Sequence changes in a nanobody modelled on a Bradyrhizobium restriction endonuclease

The site considered here poses a mixed chemical problem. It lies mostly on helices of the target, where small or greasy residues (Ala162, Leu163, Ala166) sit among long basic ones (Arg148, Arg152, Lys167, Arg170, Arg174) and polar glutamines (Gln158, Gln159, Gln165). A binder has to cover the nonpolar patches while giving the positive charges suitable partners. The target is a restriction endonuclease from Bradyrhizobium, and the sequence shown may be only one domain of it. The binder is a nanobody, numbered sequentially along its chain. Every structure and every outcome below is computed; nothing has been measured at the bench.

Target sequence: MAAISGQRIATAFTSGDAAATAHAKGQALEGLLGYVFEKYPGVKLLDRNVVVANGSEEIDLVFWNDRVANGLPFLPNILLFECKNWVHPVGSDAVVYFINKVRSRHLEFGFLIAANGITGDAADLNAAHQQIHNALIADNVKIIVINRQELRGISSTQQLTALIQAKIARIILRGA

Starting nanobody sequence: EVQLVESGGGLVQAGGSLRLSCVASGITLSILYLAWYRQPPGNERDWVATIYRTQKFYADSVKGRFTVSRDNAKNTLYLQMNSLEPEDTATYYCWDLLNEIWGQGTLVTVSS

Co-folded model of the target and the binder:
């Protein structure tokens, strides 16, 4: 178990909120996730803001995961992240675009870090939640959505692991 | 429909204790990721405590003073707050991760 600095989390969101451009807001969130996930044993940032598919796609963060026992052994070796530090919840179109990035790389998991969440109601499986449900059913793709409130509520890798496991269980039990 | 209702807030002197309750309806609490947050006047909501299965997590500012628990038979989440300080003054909310639902909040005022 490694501690995660609550002050680093708060500062990253304060910096992002104060940033003048969407790019700078996104950079603050990406920086935070680099810090947070590298606290795990065996997890290392491979690349950031990767342009692929002849310039038609960008991947915000990619981590390598050695899957060591006290790290994230239940997740695959490649962890792919999309960061949206938008004022409004992330809608269905953006979620589908991210799902396609995950699916086209034959990954089972994708992390969508949406500071203000995604559209719809998880209980009713509507709007963006419906798209996450469809990805599970059609392709066995699990989109793990984490928002600002949830990130501000973690203090250790043990707690973040509990959050991730709870998110996976929610997807399986409720379909999104 | 799923609802969360907080209660137990009030005015208390520094050093005192309160027990907050969050009663759930329309859902069973036993396997949920459940958290208490608080919003001090004029500030953002801050995380206080989380319970998930048998694991409990606390913000540094409340460690050793607050205890989160639940009673599955009563479908109720609790926050026991001891050794209260004026800095604990806030509206306290419960949060259910599974349904992404906040309660309406209960006000706690700690006077010096």
């Amino acid at each position: 178990m490694a501690a995660i600095s609550g002050q680093r989390i708060a500062t990253a969101f304060t910096s992002g909120d104060a940033a003048a451009t969407a790019h700078a807001k996104g950079q603050a969130l990406e920086g935070l996730l680099g810090y947070v996930f590298e606290k795990y044993p065996g997890v290392k940032l491979l690349d950031r803001n990767v342009v692929v598919a002849n310039g038609s796609e960008e991947i915000d963060l990619v981590f390598w995961n050695d899957r060591v026992a006290n790290g994230l052994p239940f997740l695959p070796n490649i962890l792919l992240f999309e960061c949206k530090n938008w004022v409004h919840p992330v809608g269905s179109d953006a979620v589908v675009y991210f799902i396609n990035k995950v699916r086209s790389r034959h990954l089972e998991f994708g992390f969508l870090i949406a500071a203000n969440g995604i559209t719809g109601d998880a209980a009713d499986l509507n709007a963006a939640h419906q798209q996450i449900h469809n990805a599970l059913i059609a392709d066995n793709v699990k989109i793990i959505v984490i928002n600002r409130q949830e990130l501000r509520g973690i203090s250790s890798t043990q707690q973040l692991t509990a959050l991730i496991q709870a998110k996976i269980a929610r997807i399986i039990l409720r379909g999104a | 429909e799923v609802q969360l209702v907080e209660s137990g807030g009030g005015l208390v002197q520094a050093g005192g204790s309160l027990r907050l309750s969050c009663v759930a309806s329309g859902i069973t609490l036993s396997i949920l990721y459940l958290a208490w947050y608080r919003q001090p006047p004029g500030n953002e909501r801050d995380w206080v405590a989380t319970i998930y299965r048998t694991q409990k997590f606390y913000a540094d500012s409340v460690k050793g003073r607050f205890t989160v628990s639940r009673d599955n038979a009563k479908n109720t989440l609790y926050l026991q707050m001891n050794s209260l300080e004026p800095e604990d003054t806030a509206t306290y909310y419960c949060w259910d991760l599974l349904n992404e639902i906040w309660g309406q909040g209960t006000l706690v005022t700690v006077s010096s």

In the starting model, the nanobody's Tyr33 (CDR1) covers target residues Ala162, Leu163 and Ala166, while Tyr52 and Phe57 (CDR2) meet Ala162, with Phe57 also on Gln158 and Gln159. In CDR3, Leu97 and Leu98 lie along the basic helix and Glu100 forms a salt bridge with target Arg170. Framework residues Glu44 and Asp46 both pair with target Arg152. Each mutant below is compared with the reference, meaning the best design so far, which at first is this starting nanobody.

1. The first mutant combines T50Y in CDR2 with L97Q in CDR3. In the reference, Thr50 only grazes target Gln159, whereas Leu97 rests on Lys167 and Arg170. Predicted affinity falls sharply, and the reference is kept. The model finds no dependable placement for this mutant, so its new contacts cannot be read. Gln97 is more polar than leucine and Tyr50 much larger than threonine; either change may be at fault, and the pair does not separate them.

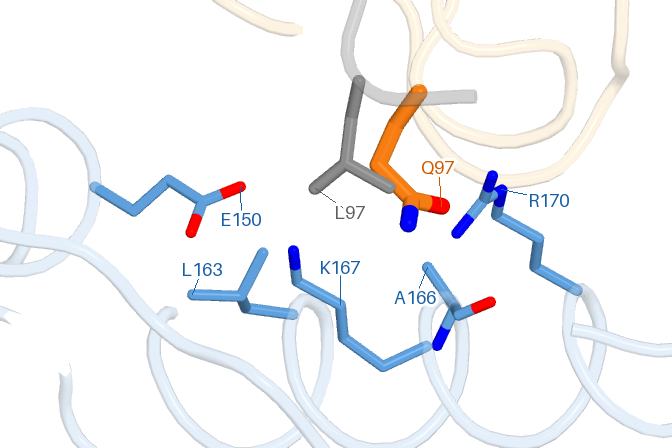
Close-up of L97Q, with the old side chain in gray, the new one in orange and target residues Glu150, Leu163, Ala166, Lys167 and Arg170 in blue. These views use one predicted model apiece and draw its polar contacts as dashes; the text follows the consensus of the predictions, so the two can differ.

2. The next mutant carries two CDR3 substitutions, L98I and E100R. Leu98 lies against target Arg170 and Arg174 and its backbone hydrogen-bonds to Arg174; Glu100 touches Ala122 and forms a salt bridge with Arg170. Predicted affinity falls, though less drastically than before, and the reference stands. The modelled nanobody moves to another part of the target, where Ile98 meets Val50 and Val52 and Arg100 pairs with Glu57 but also sits near the like-charged Arg105. A plausible reason is that Arg100 brings positive charge to a site already rich in it, although the contribution of L98I remains unknown.

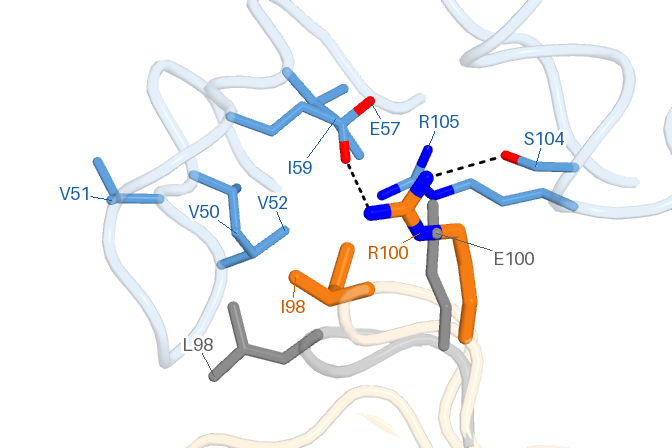
Close-up of L98I and E100R, with the old binder laid onto the new pose, near target residues Val50, Val52, Glu57, Ser104 and Arg105.

3. E100L is tested alone. It replaces the acid that touches target Ala122 and forms the salt bridge with Arg170. The predicted affinity of this mutant is far below that of the reference, which remains unchanged. No trustworthy pose emerges. Because this is a single substitution, the loss belongs to position 100: leucine has no charge to offer Arg170, which probably explains much of the drop.

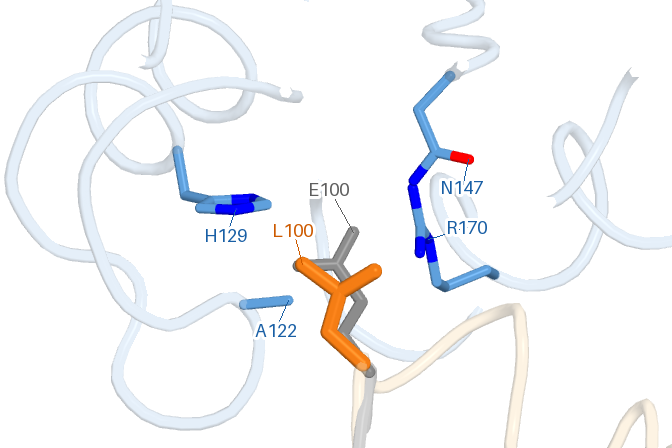
Close-up of E100L, with the mutant laid onto the earlier design's pose, near target residues Ala122, His129, Asn147 and Arg170.

4. L97A shortens the CDR3 side chain that rests on target Lys167 and Arg170. Predicted affinity rises, and L97A is carried into the reference. Ala97 itself keeps only slight contact with Ala166 and Arg170. Elsewhere, the nanobody's Tyr33 gains a hydrogen bond to Gln159 and lies against it, and Trp95 now covers Leu163, while Tyr33 loses Ala166 and Phe57 loses Ala162. The smaller side chain may let its neighbors settle more favorably.

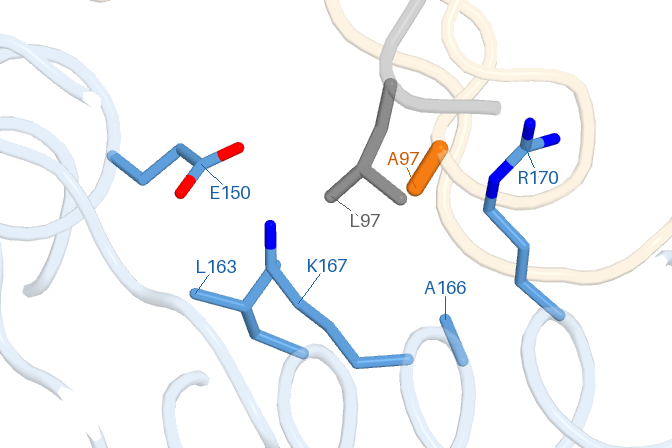
Close-up of L97A near target residues Glu150, Leu163, Ala166, Lys167 and Arg170.

5. Two CDR2 substitutions follow, Y52L and F57Y. In the updated reference, Tyr52 covers target Ala162 and hydrogen-bonds to Gln165, and Phe57 lies on Gln158 and Gln159. Predicted affinity is essentially unchanged, so neither substitution is adopted. Leu52 still covers Ala162 but gives up the bond to Gln165, whereas Tyr57 gains a hydrogen bond to Gln158 and stays against Gln159. The polar contact lost at one position may be offset by the one gained at the other.

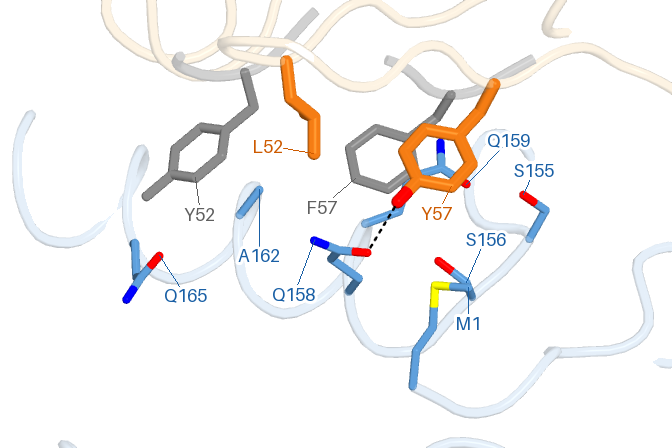
Close-up of Y52L and F57Y near target residues Gln158, Gln159, Ala162 and Gln165.

6. This mutant pairs Y33F in CDR1 with E100D in CDR3. Tyr33 hydrogen-bonds to target Gln159 and lies against Gln159, Ala162 and Leu163. Glu100 forms salt bridges with Lys167 and Arg170, despite having the like-charged Glu150 nearby. There is a sharp fall in predicted affinity, and the reference stays as it is. The model no longer places the nanobody with confidence. Phenylalanine lacks tyrosine's hydroxyl, and aspartate is a shorter acid than glutamate; both changes could weaken polar contacts, but their shares cannot be assigned.

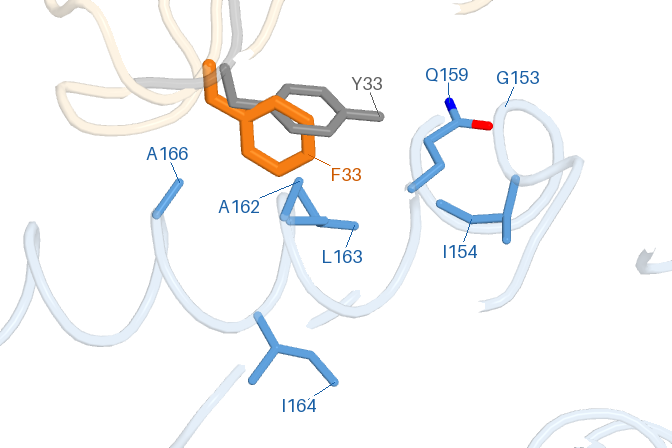
Close-up of Y33F, with the mutant laid onto the earlier design's pose, near target residues Gln159, Ala162, Leu163 and Ala166.

7. Y33I is joined here by N99W. The same Tyr33 contacts are at stake, along with those of Asn99 in CDR3, whose backbone hydrogen-bonds to target Arg170 and whose side chain hydrogen-bonds to Arg174. Predicted affinity again drops steeply, leaving the reference in place. With no reliable pose, there are no new contacts to interpret. Isoleucine has neither the ring nor the hydroxyl of tyrosine, and tryptophan is far bulkier than asparagine, so either substitution could be responsible.

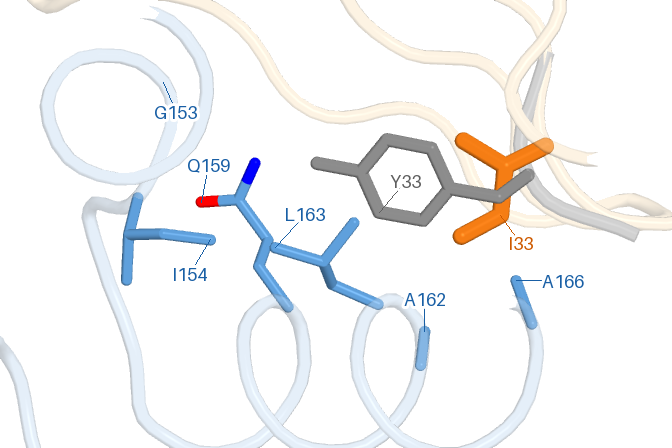
Close-up of Y33I near target residues Gln159, Ala162, Leu163 and Ala166.

8. R53F changes a CDR2 residue that has no steady contact with the target. Predicted affinity holds level, and the reference is not altered. Phe53 makes no steady contact either, which fits the neutral result: exchanging a charged side chain for an aromatic one matters little where neither reaches the target.

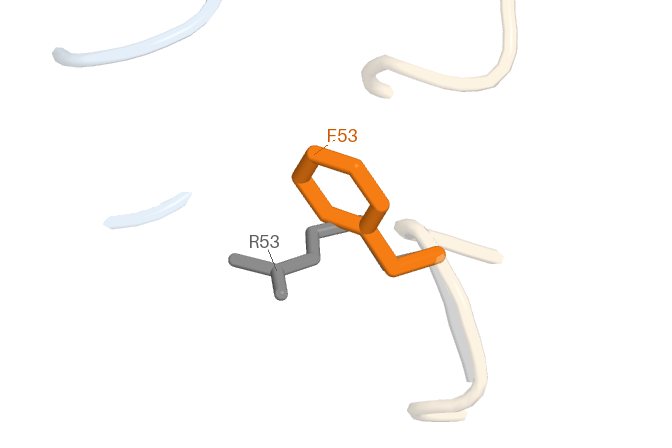
Close-up of R53F, where no target residue is close enough to be drawn.

9. L98D places an acid in CDR3 at a position where leucine lies on target Ala169 and Arg170 while its backbone hydrogen-bonds to Arg170. The mutant's predicted affinity is much lower, and the reference persists. The nanobody shifts to a different pose, in which Asp98 forms a salt bridge with Arg8. Since this substitution stands alone, the loss can be traced to it; a charged side chain probably cannot replace the nonpolar contact leucine provides.

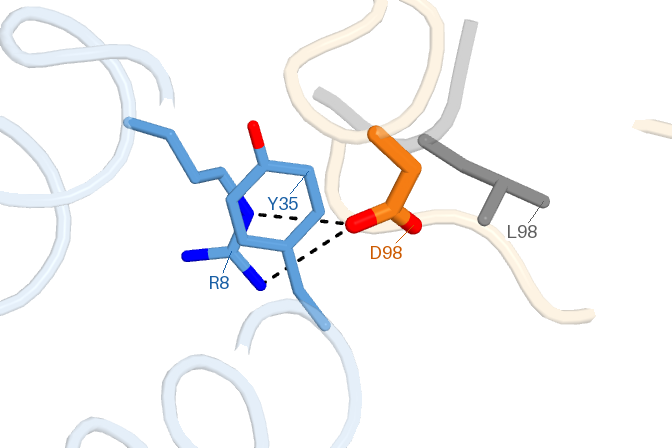
Close-up of L98D, with the old binder laid onto the new pose, near target residues Arg8 and Tyr35.

10. N99L removes the CDR3 side chain that hydrogen-bonds to target Arg174, at a position whose backbone also bonds to Arg170. Predicted affinity stays about the same, and the reference keeps Asn99. Leu99 retains the backbone bond and now lies against Arg174, so nonpolar contact may compensate for the lost polar one. Tyr33 meanwhile gives up its hydrogen bond to Gln159 and its packing there, and regains Ala166. That particular bond therefore does not look indispensable by itself.

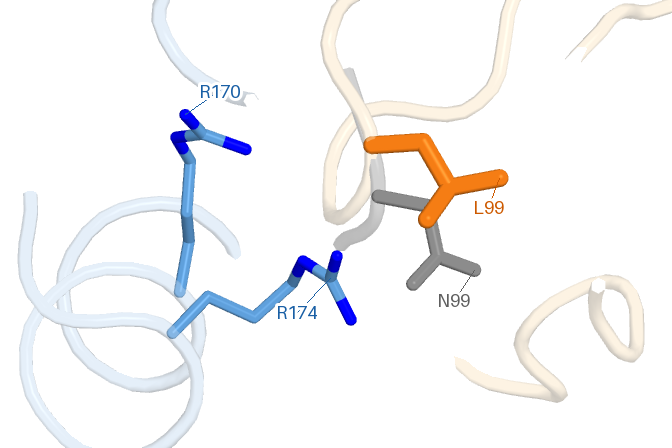
Close-up of N99L near target residues Arg170 and Arg174.

11. Y33H and F57N alter two aromatic residues together. Tyr33 bonds to target Gln159 and covers Ala162 and Leu163, while Phe57 rests on Gln158 and Gln159. Predicted affinity falls heavily, and the reference is retained. The mutant has no dependable modelled pose. Histidine and asparagine are both more polar than the residues they replace, which may suit the nonpolar parts of this surface poorly, but the two effects remain entangled.

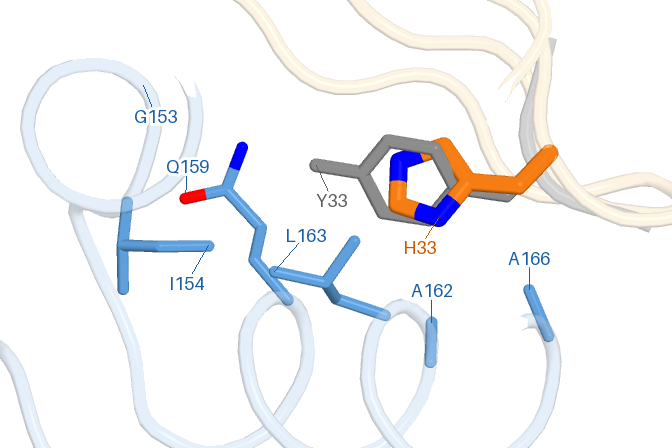
Close-up of Y33H near target residues Gln159, Ala162, Leu163 and Ala166.

12. Y52H is combined with R53F, the CDR2 substitution already examined alone. Tyr52 covers target Ala162 and hydrogen-bonds to Gln165; Arg53 has no steady contact. Predicted affinity rises, and both substitutions join L97A in the reference. His52 preserves both of tyrosine's contacts, and Phe53 still reaches nothing steadily. Phe57 regains Ala162, while Trp47 loses Ser155. Because R53F alone is neutral, Y52H is the likelier source of the gain, though a joint effect is possible. These modest contact changes do not clearly explain it.

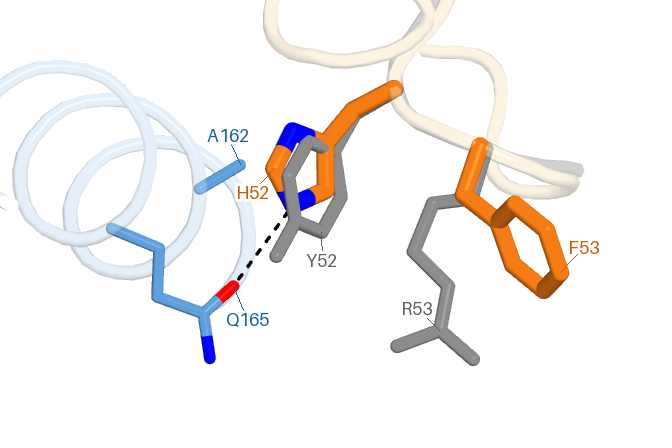
Close-up of Y52H and R53F near target residues Ala162 and Gln165.

13. Y33F returns, this time with Q55Y in CDR2. Tyr33 still bonds to target Gln159 and covers Ala162 and Leu163, and Gln55 lies against Gln158. Predicted affinity plunges, and the reference is unchanged. Phe33 keeps the packing on Gln159, Ala162 and Leu163 but not the hydrogen bond, while Tyr55 has only marginal contact with Gln158. The lost polar contact may contribute, yet these limited changes do not fully account for so large a fall.

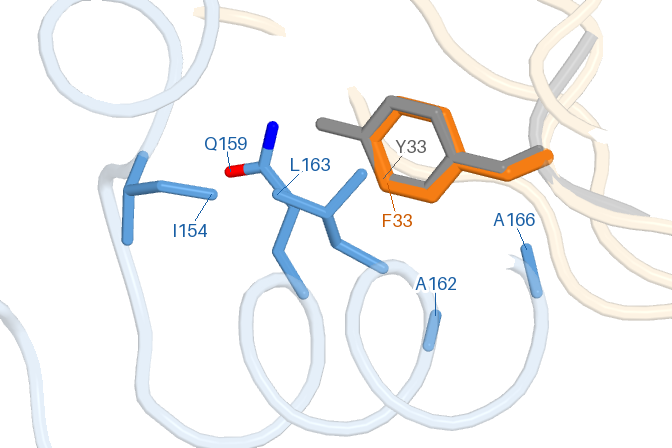
Close-up of Y33F near target residues Gln159, Ala162, Leu163 and Ala166.

14. L32F in CDR1 accompanies E100P in CDR3. Leu32 rests on target Ala166; Glu100 touches Ala122 and forms salt bridges with Lys167 and Arg170. The result is a severe loss of predicted affinity, and the reference remains. Phe32 adds contact with Ala169, but Pro100 retains only packing on Arg170. Two other links also vanish: the salt bridge from Glu44 to Arg148 and the backbone bond from Asn99 to Arg170. Loss of the acid at position 100 is a reasonable explanation, though L32F cannot be excluded.

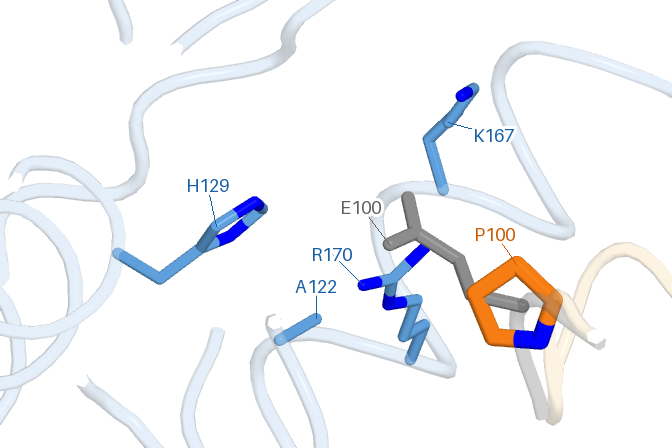
Close-up of E100P near target residues Ala122, His129, Lys167 and Arg170.

15. The last mutant joins L32R to L98Q. Leu32 lies on target Ala166, and Leu98 on Ala169 and Arg170, with a backbone bond to Arg170. Predicted affinity drops far below the reference, which is kept. Arg32 now sits near the like-charged Arg174, a probable source of repulsion. Gln98 keeps the backbone bond and touches Ala166 and Arg170, but no longer Ala169. His52 also loses its bond to Gln165, and gains such as a bond from Thr50 to Gln159 do not make up the difference. The pair leaves the two contributions unresolved.

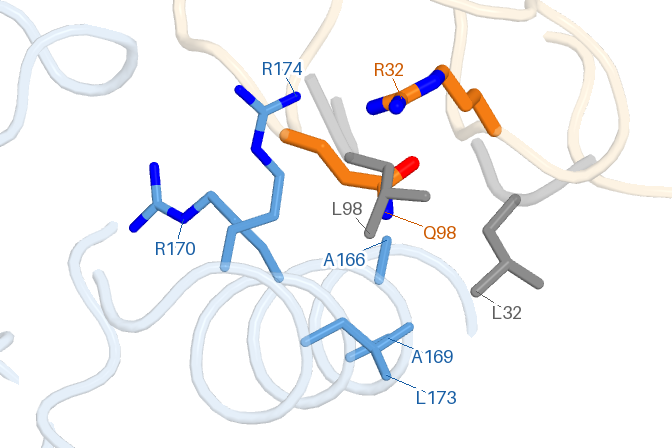
Close-up of L32R and L98Q near target residues Ala166, Ala169, Arg170 and Arg174.

The best design overall is therefore the reference from mutant 12, carrying L97A, Y52H and R53F. Its predicted affinity is far above that of the starting nanobody, and its modelled interface is confident.

Final nanobody sequence: EVQLVESGGGLVQAGGSLRLSCVASGITLSILYLAWYRQPPGNERDWVATIHFTQKFYADSVKGRFTVSRDNAKNTLYLQMNSLEPEDTATYYCWDALNEIWGQGTLVTVSS

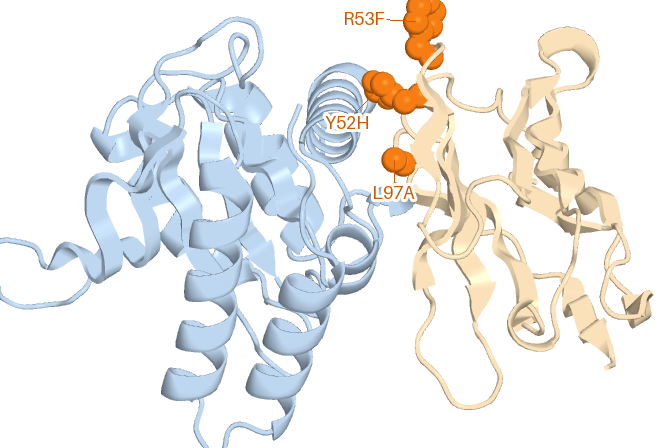
The whole final complex, with the target in pale blue, the binder in pale orange and the side chains that differ from the start as orange spheres.

Taken together, the predictions favor a binder that meets this target's basic helix with an acid and its small nonpolar patches with well-fitted greasy or aromatic side chains. Position 100 gives the clearest charge lesson: glutamate suits Lys167 and Arg170, leucine alone is strongly unfavorable, and mutants containing arginine, aspartate or proline there also decline. At position 98, leucine is favored beside Ala169 and Arg170, and aspartate is clearly poor; isoleucine and glutamine appear only in losing pairs. Position 97 favors a small alanine over leucine.

Tyrosine is the safest choice at position 33, against Gln159, Ala162 and Leu163, since every mutant that replaces it falls sharply; each also carries a second substitution, so the evidence is suggestive. Position 52 should cover Ala162, and histidine looks promising there while also bonding to Gln165. An aromatic residue at 57 fits the neighboring glutamines and Ala162. Position 99 tolerates asparagine or leucine, and position 53, out of steady contact, accepts arginine or phenylalanine. Glu44 and Asp46 offer acids to Arg148 and Arg152, but neither is varied here. What the predictions advise against is losing the acid at 100, placing an acid at 98 and, more tentatively, adding positive charge near Arg170 and Arg174.